Nanobody variants against ferrous iron transport protein A

The target was ferrous iron transport protein A from Microthrixaceae: MAPRIITPADEARDIVKNDVVELIEDLPGIPAGTLGKVMMVTGFTWVRFNVLFTNGVNIGQIDRAKLRLLTKDEAKAARKAVRAA

The starting nanobody, numbered sequentially rather than by an antibody scheme, was: QVQLVESGGGLVQPGGSLRLSCAASGFSISGSNVEEIGWFRQAPGQGLEAVAAINGFGNSIYYADSVKGRFTISRDNSKNTLYLQMNSLRAEDTAVYYCAAILLNPRLPHYYDEYWGQGTLVTVSS

A model of the two together, with the target as the first chain:
């Protein structure tokens, strides 16, 4: 098991791999509001995220501040809506 | 082969100074593929703590509150070596100090790999 590292970015570790997130500000080619799945969490001191967005684009190095973690209910609804489409 | 090798640990008196070195091979410590490189420590019976780190993307520097004003992280690109200058050492600085880096994976865009050195022991004691 990898050791836990105490850093000022500990609050960003509330998001883990496979979580469903919403982009809360625009990225090149990806508008705010686009949903995605966290594919990787990286960083010791500064935590960054690799997200696969619903438009098929995979972006790394996303700061926690640009993401909203969906609640369990929101994520379940989002996954169900994608399958029904 | 990416490798990090720490050196410079030892026994030192309170109030003393020590410089740790981390010789890097297999990558450039100033390269654009370096996301983070820094010093992390683990005291006996404790978890791992970030001591000082450099963010490659934003070129920002982090210091733990407990070491601010006493420790300085730096790089020497010609020697491909990361340093930690530790001044005004205290007993609570006793720990194994690790050099660690996060590098962009050369084959998987947006993915990163973590690398750790073997550690070097610093003991601050009378």
């Amino acid at each position: 098991m990898a050791p836990r590292i105490i850093t000022p970015a500990d609050e960003a570790r509330d998001i883990v791999k496979n979580d469903v997130v919403e982009l809360i500000e625009d990225l090149p080619g990806i508008p705010a509001g686009t949903l995605g799945k966290v594919m990787m969490v990286t960083g010791f001191t500064w935590v960054r995220f690799n997200v696969l967005f619903t438009n098929g684009v995979n972006i790394g190095q996303i700061d926690r501040a640009k993401l909203r973690l969906l609640t369990k209910d929101e994520a379940k609804a989002a996954r169900k809506a994608v399958r029904a489409a | 082969q990416v490798q990090l090798v720490e050196s410079g640990g030892g026994l030192v008196q309170p109030g003393g100074s020590l410089r740790l070195s981390c010789a890097a091979s297999g990558f450039s410590i100033s390269g654009s593929n370096v996301e983070e490189i820094g010093w992390f420590r683990q005291a006996p019976g404790q978890g791992l703590e970030a001591v000082a780190a450099i963010n490659g993307f934003g070129n920002s520097i982090y210091y733990a509150d407990s070491v601010k004003g006493r420790f300085t992280i730096s790089r020497d690109n010609s020697k491909n070596t990361l340093y930690l200058q530790m001044n005004s050492l205290r007993a609570e600085d006793t720990a194994v100090y690790y050099c660690a880096a996060i590098l962009l994976n050369p084959r998987l865009p947006h993915y990163y790999d973590e690398y750790w050195g073997q550690g070097t022991l610093v003991t601050v004691s009378s």

All structures and outcomes here were predicted by computation, and none was measured.

The first mutant, N55I, was predicted to be strongly beneficial and became the reference. Binder position 55, in CDR2, lay against target Trp46 before and after, so a nonpolar side chain probably suited the indole ring better than an amide did. The surroundings also shifted. Binder Glu36 gained a salt bridge to target Arg48, while binder Glu36, Ala53 and Tyr62 stopped leaning on target Trp46.

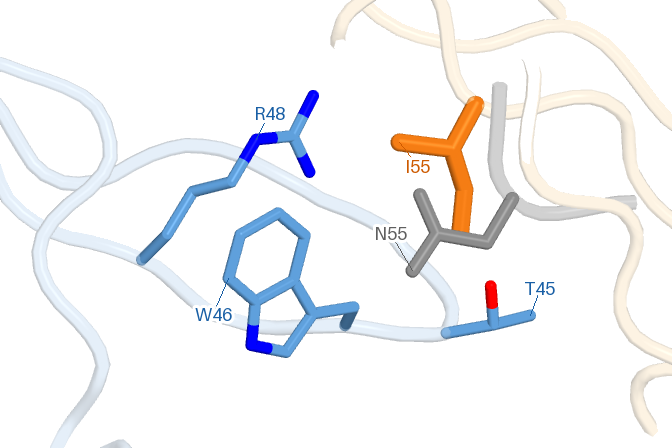
N55I is shown with target Thr45, Trp46 and Arg48, with the old side chain gray, the new one orange and target residues blue. These views use one predicted model apiece and draw its polar contacts as dashes; the text goes by what most predictions agree on, which may be fewer bonds.

Added to that, E35D/Y111S was predicted to be beneficial, and both replacements entered the reference. In CDR1, the shorter Asp35 kept the salt bridge to target Arg48, gave up hydrogen bonds to target Arg48 and Gln61, and formed one to target Thr42. In CDR3, Tyr111 had only grazed target Lys17 and Met40, and serine still grazed Met40, so the ring seemed dispensable. Either replacement could have supplied the gain.

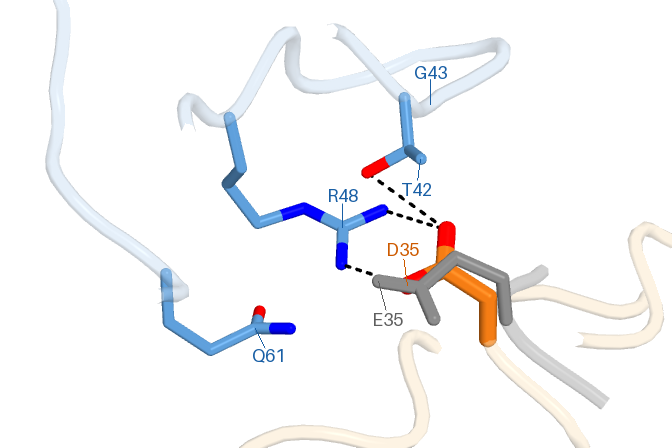
E35D is shown with target Thr42, Gly43, Arg48 and Gln61.

I55W/Y112Q was predicted to be deleterious and was dropped. Binder Trp55 stayed against target Trp46 and added a hydrogen bond to target Thr45, but lacked the contact isoleucine had made with target Arg48. In CDR3, Gln112 preserved the tyrosine's contacts with target Met40, Thr42 and the Val41 backbone, and added a hydrogen bond to Thr42. The extra hydrogen bonds may not have made up for a poorer fit.

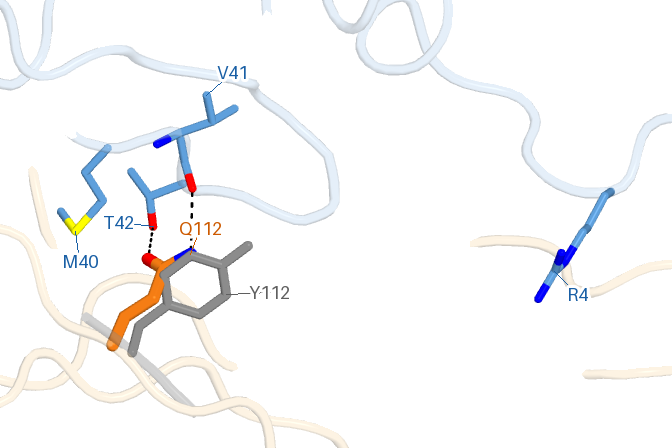
Y112Q appears beside target Met40, Val41 and Thr42.

The prediction for D35Q/E36F was strongly deleterious, and the mutant could not be placed reliably on the target. In the reference, CDR1 residue Glu36 had nestled against the target's Phe44 and Thr45 loop, hydrogen bonding to its backbone and to the threonine side chain. Both binder acids had also paired with target Arg48. Removing their charges plausibly dismantled this polar anchor.

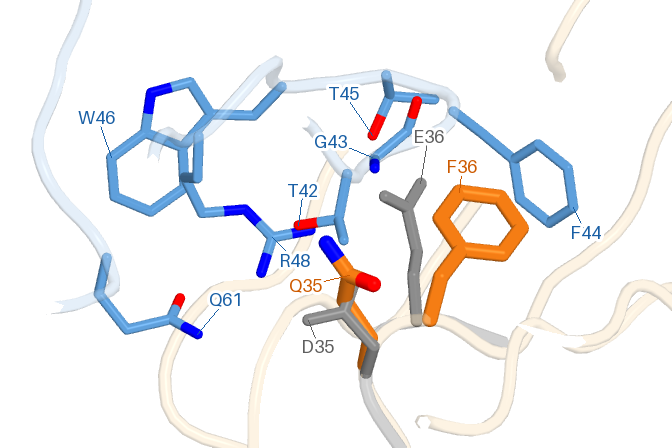
D35Q/E36F is overlaid on the reference pose near target Thr42, Phe44, Thr45 and Arg48.

E36M/I55Y was also predicted to be strongly deleterious, with no dependable bound structure. Methionine has roughly the reach of binder Glu36, but cannot reproduce its salt bridge or its hydrogen bonding to the target loop. Tyrosine put a larger ring where binder Ile55 had fitted against target Trp46 and Arg48. The two effects could not be separated.

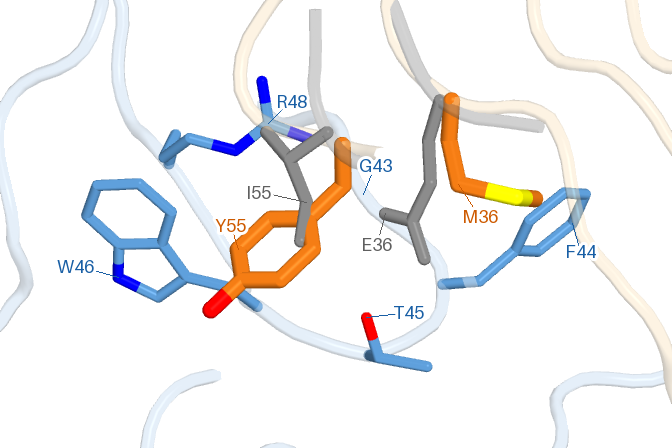
E36M/I55Y is overlaid on the reference pose near target Phe44, Thr45, Trp46 and Arg48.

A100G/E114D came out as strongly deleterious in the prediction. Both CDR3 residues had rested against target Phe44, and each replacement shortened a side chain by one carbon. That might have loosened the enclosure around the phenyl ring, although the mutant's placement was too uncertain to show it.

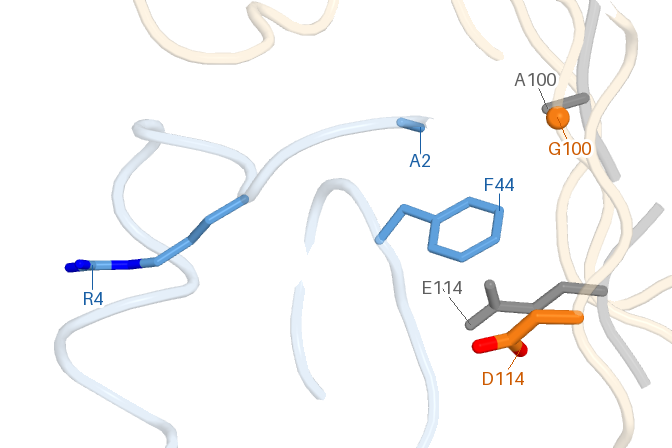
A100G/E114D is drawn with target Ala2, Arg4 and Phe44.

For D35I/A53V/A100E, the predicted effect was strongly deleterious, and no trustworthy complex emerged. Isoleucine could not keep binder Asp35's polar bonds to target Thr42 and Arg48. Valine enlarged a CDR2 residue that had just brushed target Thr45, and glutamate put a charge where binder Ala100 had met target Phe44. Any of these could have contributed.

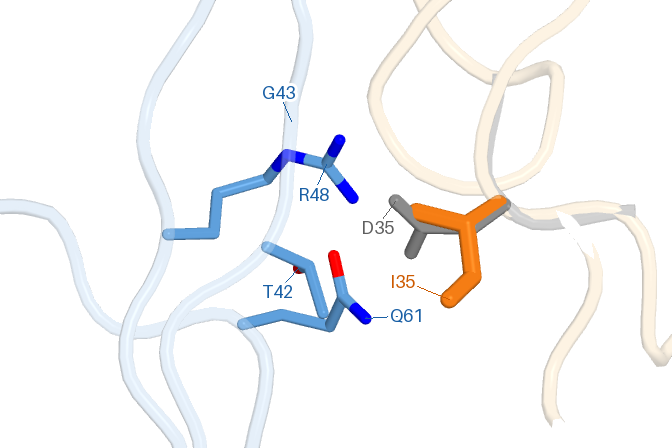
D35I is overlaid on the reference pose beside target Thr42, Arg48 and Gln61.

F57R/I102V/L104G was predicted to be strongly deleterious, leaving the binding mode unresolved. In the reference, CDR2 residue Phe57 had lain against target Gln61. In CDR3, Ile102 had covered target Gly43 and Phe44, and Leu104 had met target Met40. Making the first residue charged and shrinking the others probably removed too much nonpolar surface at once.

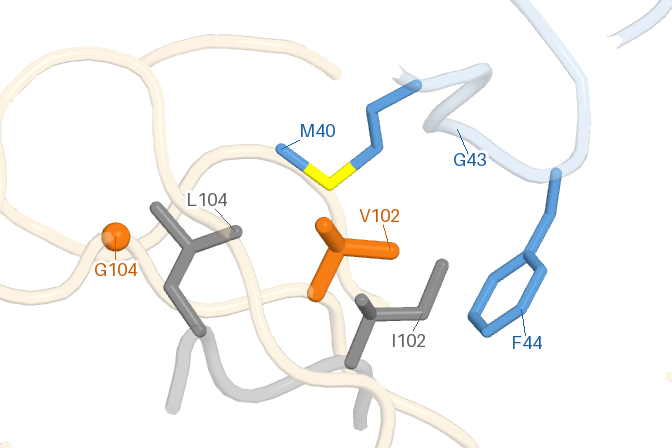
I102V and L104G appear with target Met40, Gly43 and Phe44.

A strongly deleterious prediction followed for E36R/I102N, again without a reliable placement. Arginine reversed the charge of binder Glu36, so attraction to target Arg48 would be expected to turn into repulsion. Asparagine put a polar amide where binder Ile102 had covered target Gly43 and Phe44. Both replacements thus altered the binder's hold on the same loop.

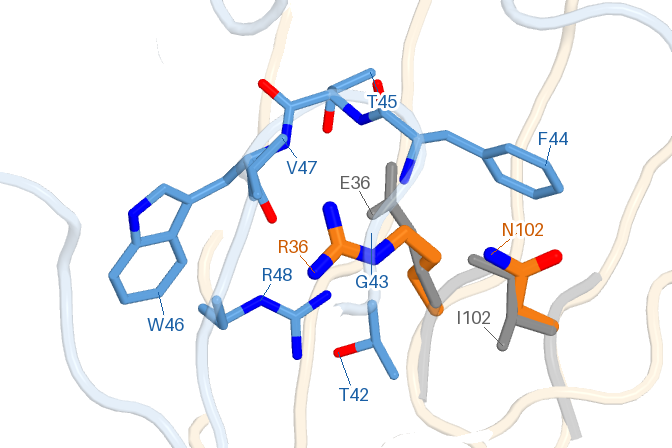
E36R/I102N is overlaid on the reference pose near target Gly43, Phe44, Thr45 and Arg48.

D35S/I102V was predicted to be strongly deleterious and gave no credible bound arrangement. Serine can hydrogen bond, but cannot replace binder Asp35's salt bridge to target Arg48. Valine stays hydrophobic but offers target Gly43 and Phe44 less surface than isoleucine. That such modest changes cost so much suggested a tight requirement at one or both positions.

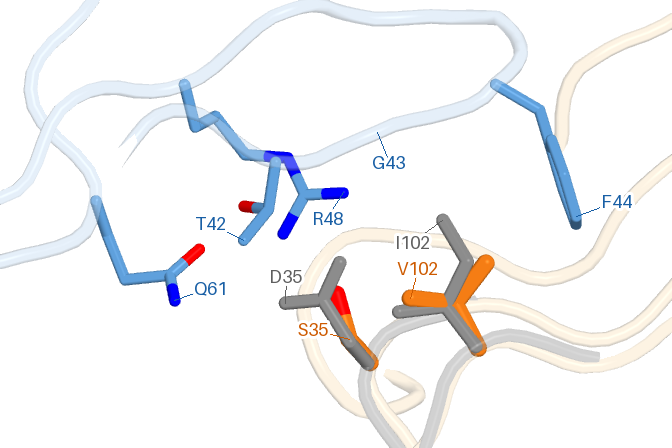
D35S/I102V is overlaid on the reference pose near target Thr42, Gly43, Phe44 and Arg48.

S28T/S32E/F57Y was predicted to be beneficial, and all three replacements joined N55I, E35D and Y111S in the reference. Binder positions 28 and 32, in CDR1, made no persistent target contact before or after. Binder Tyr57 kept the phenylalanine's contact with target Gln61 and also reached target Trp46, while binder Ile55 lost touch with target Arg48. The added aromatic contact was the most visible explanation, though this mutant alone could not establish it.

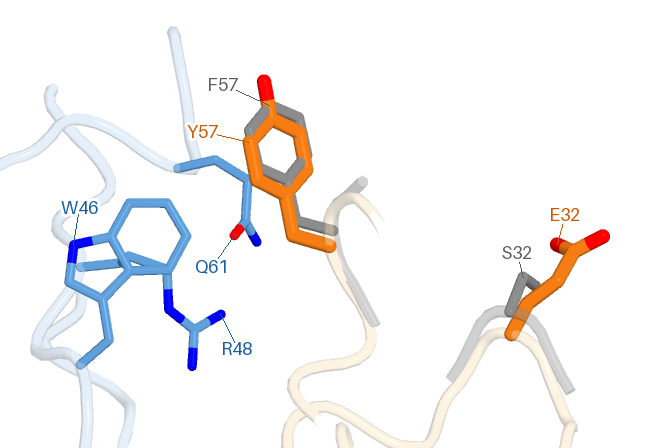
F57Y and S32E are shown with target Trp46, Arg48 and Gln61.

On its own, A100G was predicted to be neutral, and the reference kept alanine. Glycine only skimmed target Phe44, while binder framework residue Leu48 gained a contact with target Pro3 and a backbone hydrogen bond to target Arg4. The alanine methyl therefore looked dispensable. This pointed to E114D, or the combination, as the trouble in A100G/E114D, although the reference had changed in between.

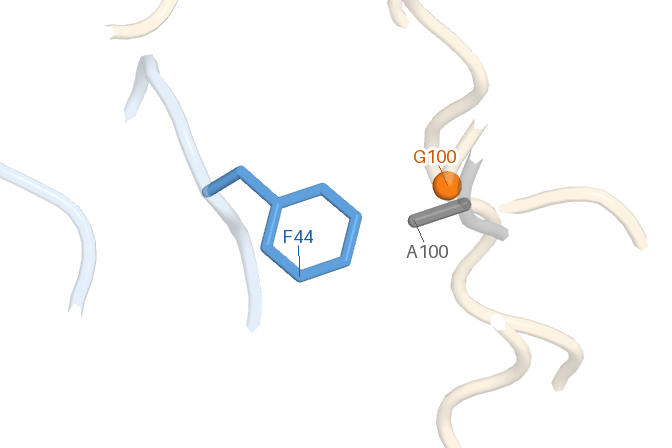
A100G is shown next to target Phe44.

The prediction for E36Q/Y57F was strongly deleterious, with no convincing placement on the target. Glutamine nearly matches the shape of binder Glu36, but lacks the charge for target Arg48 and turns an oxygen that accepts hydrogen bonds into a donor group. Phenylalanine removed the hydroxyl from binder Tyr57, beside target Trp46 and Gln61. Since earlier references had tolerated Phe57, the lost carboxylate was the likelier main cause.

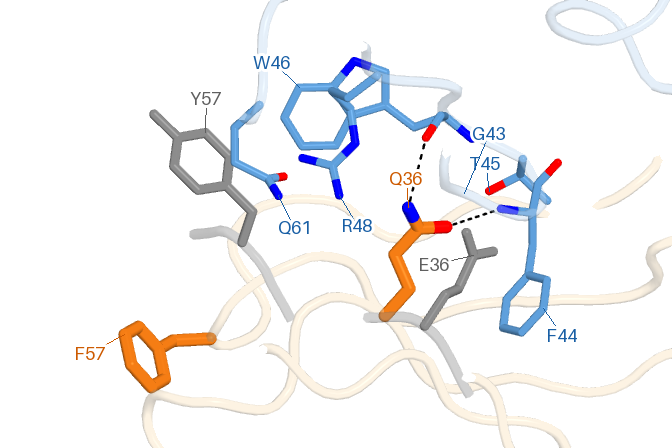
E36Q/Y57F appears with target Phe44, Thr45, Trp46, Arg48 and Gln61.

A101F/L104F/S111G, all in CDR3, was predicted to be strongly deleterious. Local contacts hardly changed: binder residue 101 still grazed target Phe44, and binder residues 104 and 111 still met target Met40, the former closely and the latter lightly. Farther away, binder Tyr57 lost target Trp46, while binder Leu48 and Trp116 picked up target Pro3. These contacts did not clearly explain so large a loss.

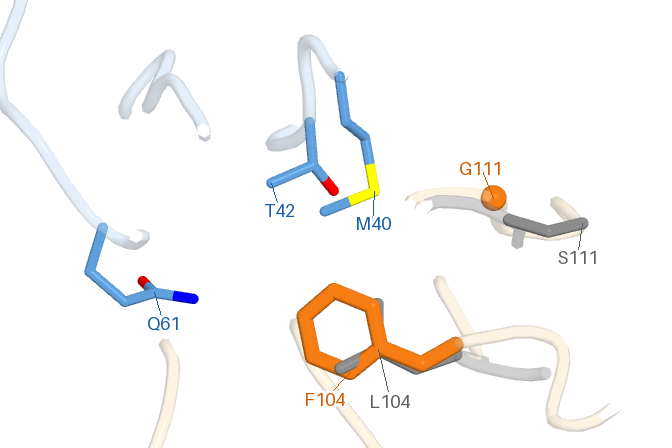
L104F and S111G are drawn with target Met40, Thr42 and Gln61.

Taken alone, Y57F was predicted to be deleterious. Without its hydroxyl, the binder's ring left target Trp46 and only brushed target Gln61, although binder Ile55 regained target Arg48. This supported a contribution from tyrosine in S28T/S32E/F57Y, perhaps through how the ring was seated, since no hydrogen bond from it to the target appeared. The loss was smaller than with E36Q/Y57F, which further implicated E36Q there.

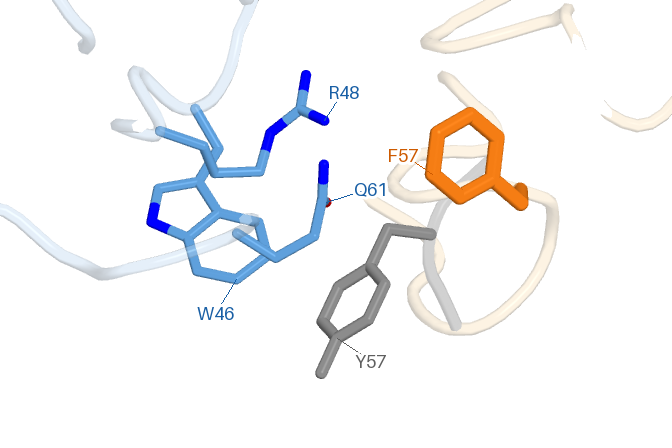
Y57F is shown with target Trp46, Arg48 and Gln61.

For Y57D/I102L, the predicted effect was strongly deleterious. Binder Asp57 made no lasting contact where tyrosine had spanned target Trp46 and Gln61, and a new contact between binder Ser60 and target Trp46 did not compensate. Binder Leu102 still covered target Gly43 and Phe44. Losing the ring was the more evident cause, but leucine's different branching might also have mattered.

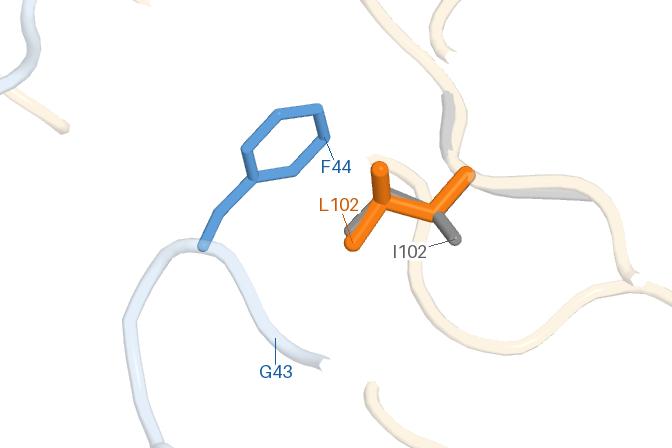
I102L appears beside target Gly43 and Phe44.

Y62L was predicted to be deleterious. In CDR2, Tyr62 had rested on target Thr45, whereas leucine made only glancing contact with target Thr45 and Trp46. Binder Phe40 and Ala53 gained contact with that threonine without restoring the result. The longer, flatter tyrosine probably covered this part of the loop better.

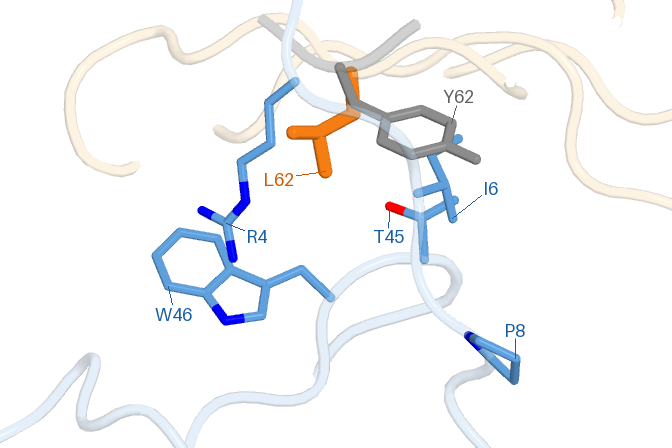
Y62L is drawn with target Pro8, Thr45 and Trp46.

I55F/Y62M/I102A was predicted to be strongly deleterious, and its bound position remained uncertain. It put a bulkier residue beside target Trp46, swapped the ring on target Thr45 for a flexible chain, and cut the side chain over target Gly43 and Phe44 to a methyl. Packing along the whole loop was probably disturbed, with no single replacement identifiable as the cause.

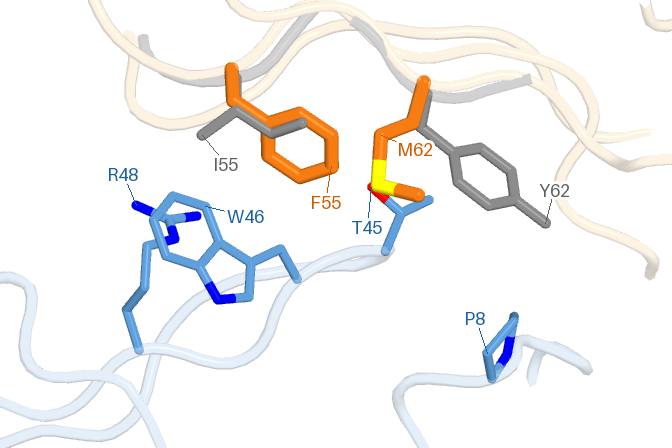
I55F and Y62M are overlaid on the reference pose near target Pro8, Thr45, Trp46 and Arg48.

The best design overall carried S28T/S32E/E35D/N55I/F57Y/Y111S. Together these were predicted to be strongly beneficial relative to the start, with moderate confidence in the modelled interface. Its sequence was: QVQLVESGGGLVQPGGSLRLSCAASGFTISGENVDEIGWFRQAPGQGLEAVAAIIGYGNSIYYADSVKGRFTISRDNSKNTLYLQMNSLRAEDTAVYYCAAILLNPRLPHSYDEYWGQGTLVTVSS

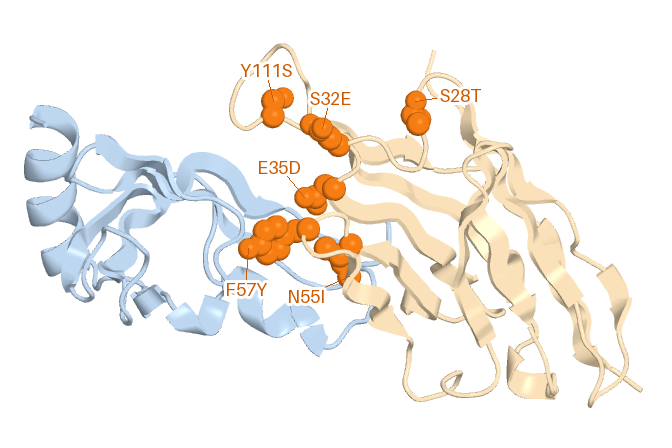
The whole final complex is shown with the target pale blue, the binder pale orange and side chains that differ from the start as orange spheres.

The predictions favored a binder that gripped the target's Gly43 to Trp46 loop and offered negative charge to neighboring target Arg48. Binder Asp35 and Glu36 supplied that charge, and Glu36 also hydrogen bonded to the loop. Every mutant that removed either acid fared much worse, though each carried other replacements too. In CDR2, single replacements supported isoleucine at 55 against target Trp46, tyrosine at 57 across target Trp46 and Gln61, and tyrosine at 62 on target Thr45.

The favored design also surrounded target Phe44 with binder Phe40, Ala100, Ile102, Glu114 and Trp116, with glycine tolerated at 100. Binder Leu104, His110 and Tyr112 covered the target strand around Met40, and binder Leu48 made a backbone hydrogen bond to target Ile6. Apart from position 100, these roles rested on modelled contacts or combined replacements.

The predictions argued against neutralizing or reversing the binder's acids at 35 and 36, and against giving up the tyrosines at 57 and 62. More tentatively, they disfavored aromatic bulk at 55, a shorter acid at 114, and replacing Ile102 or Leu104, even with other hydrophobic residues.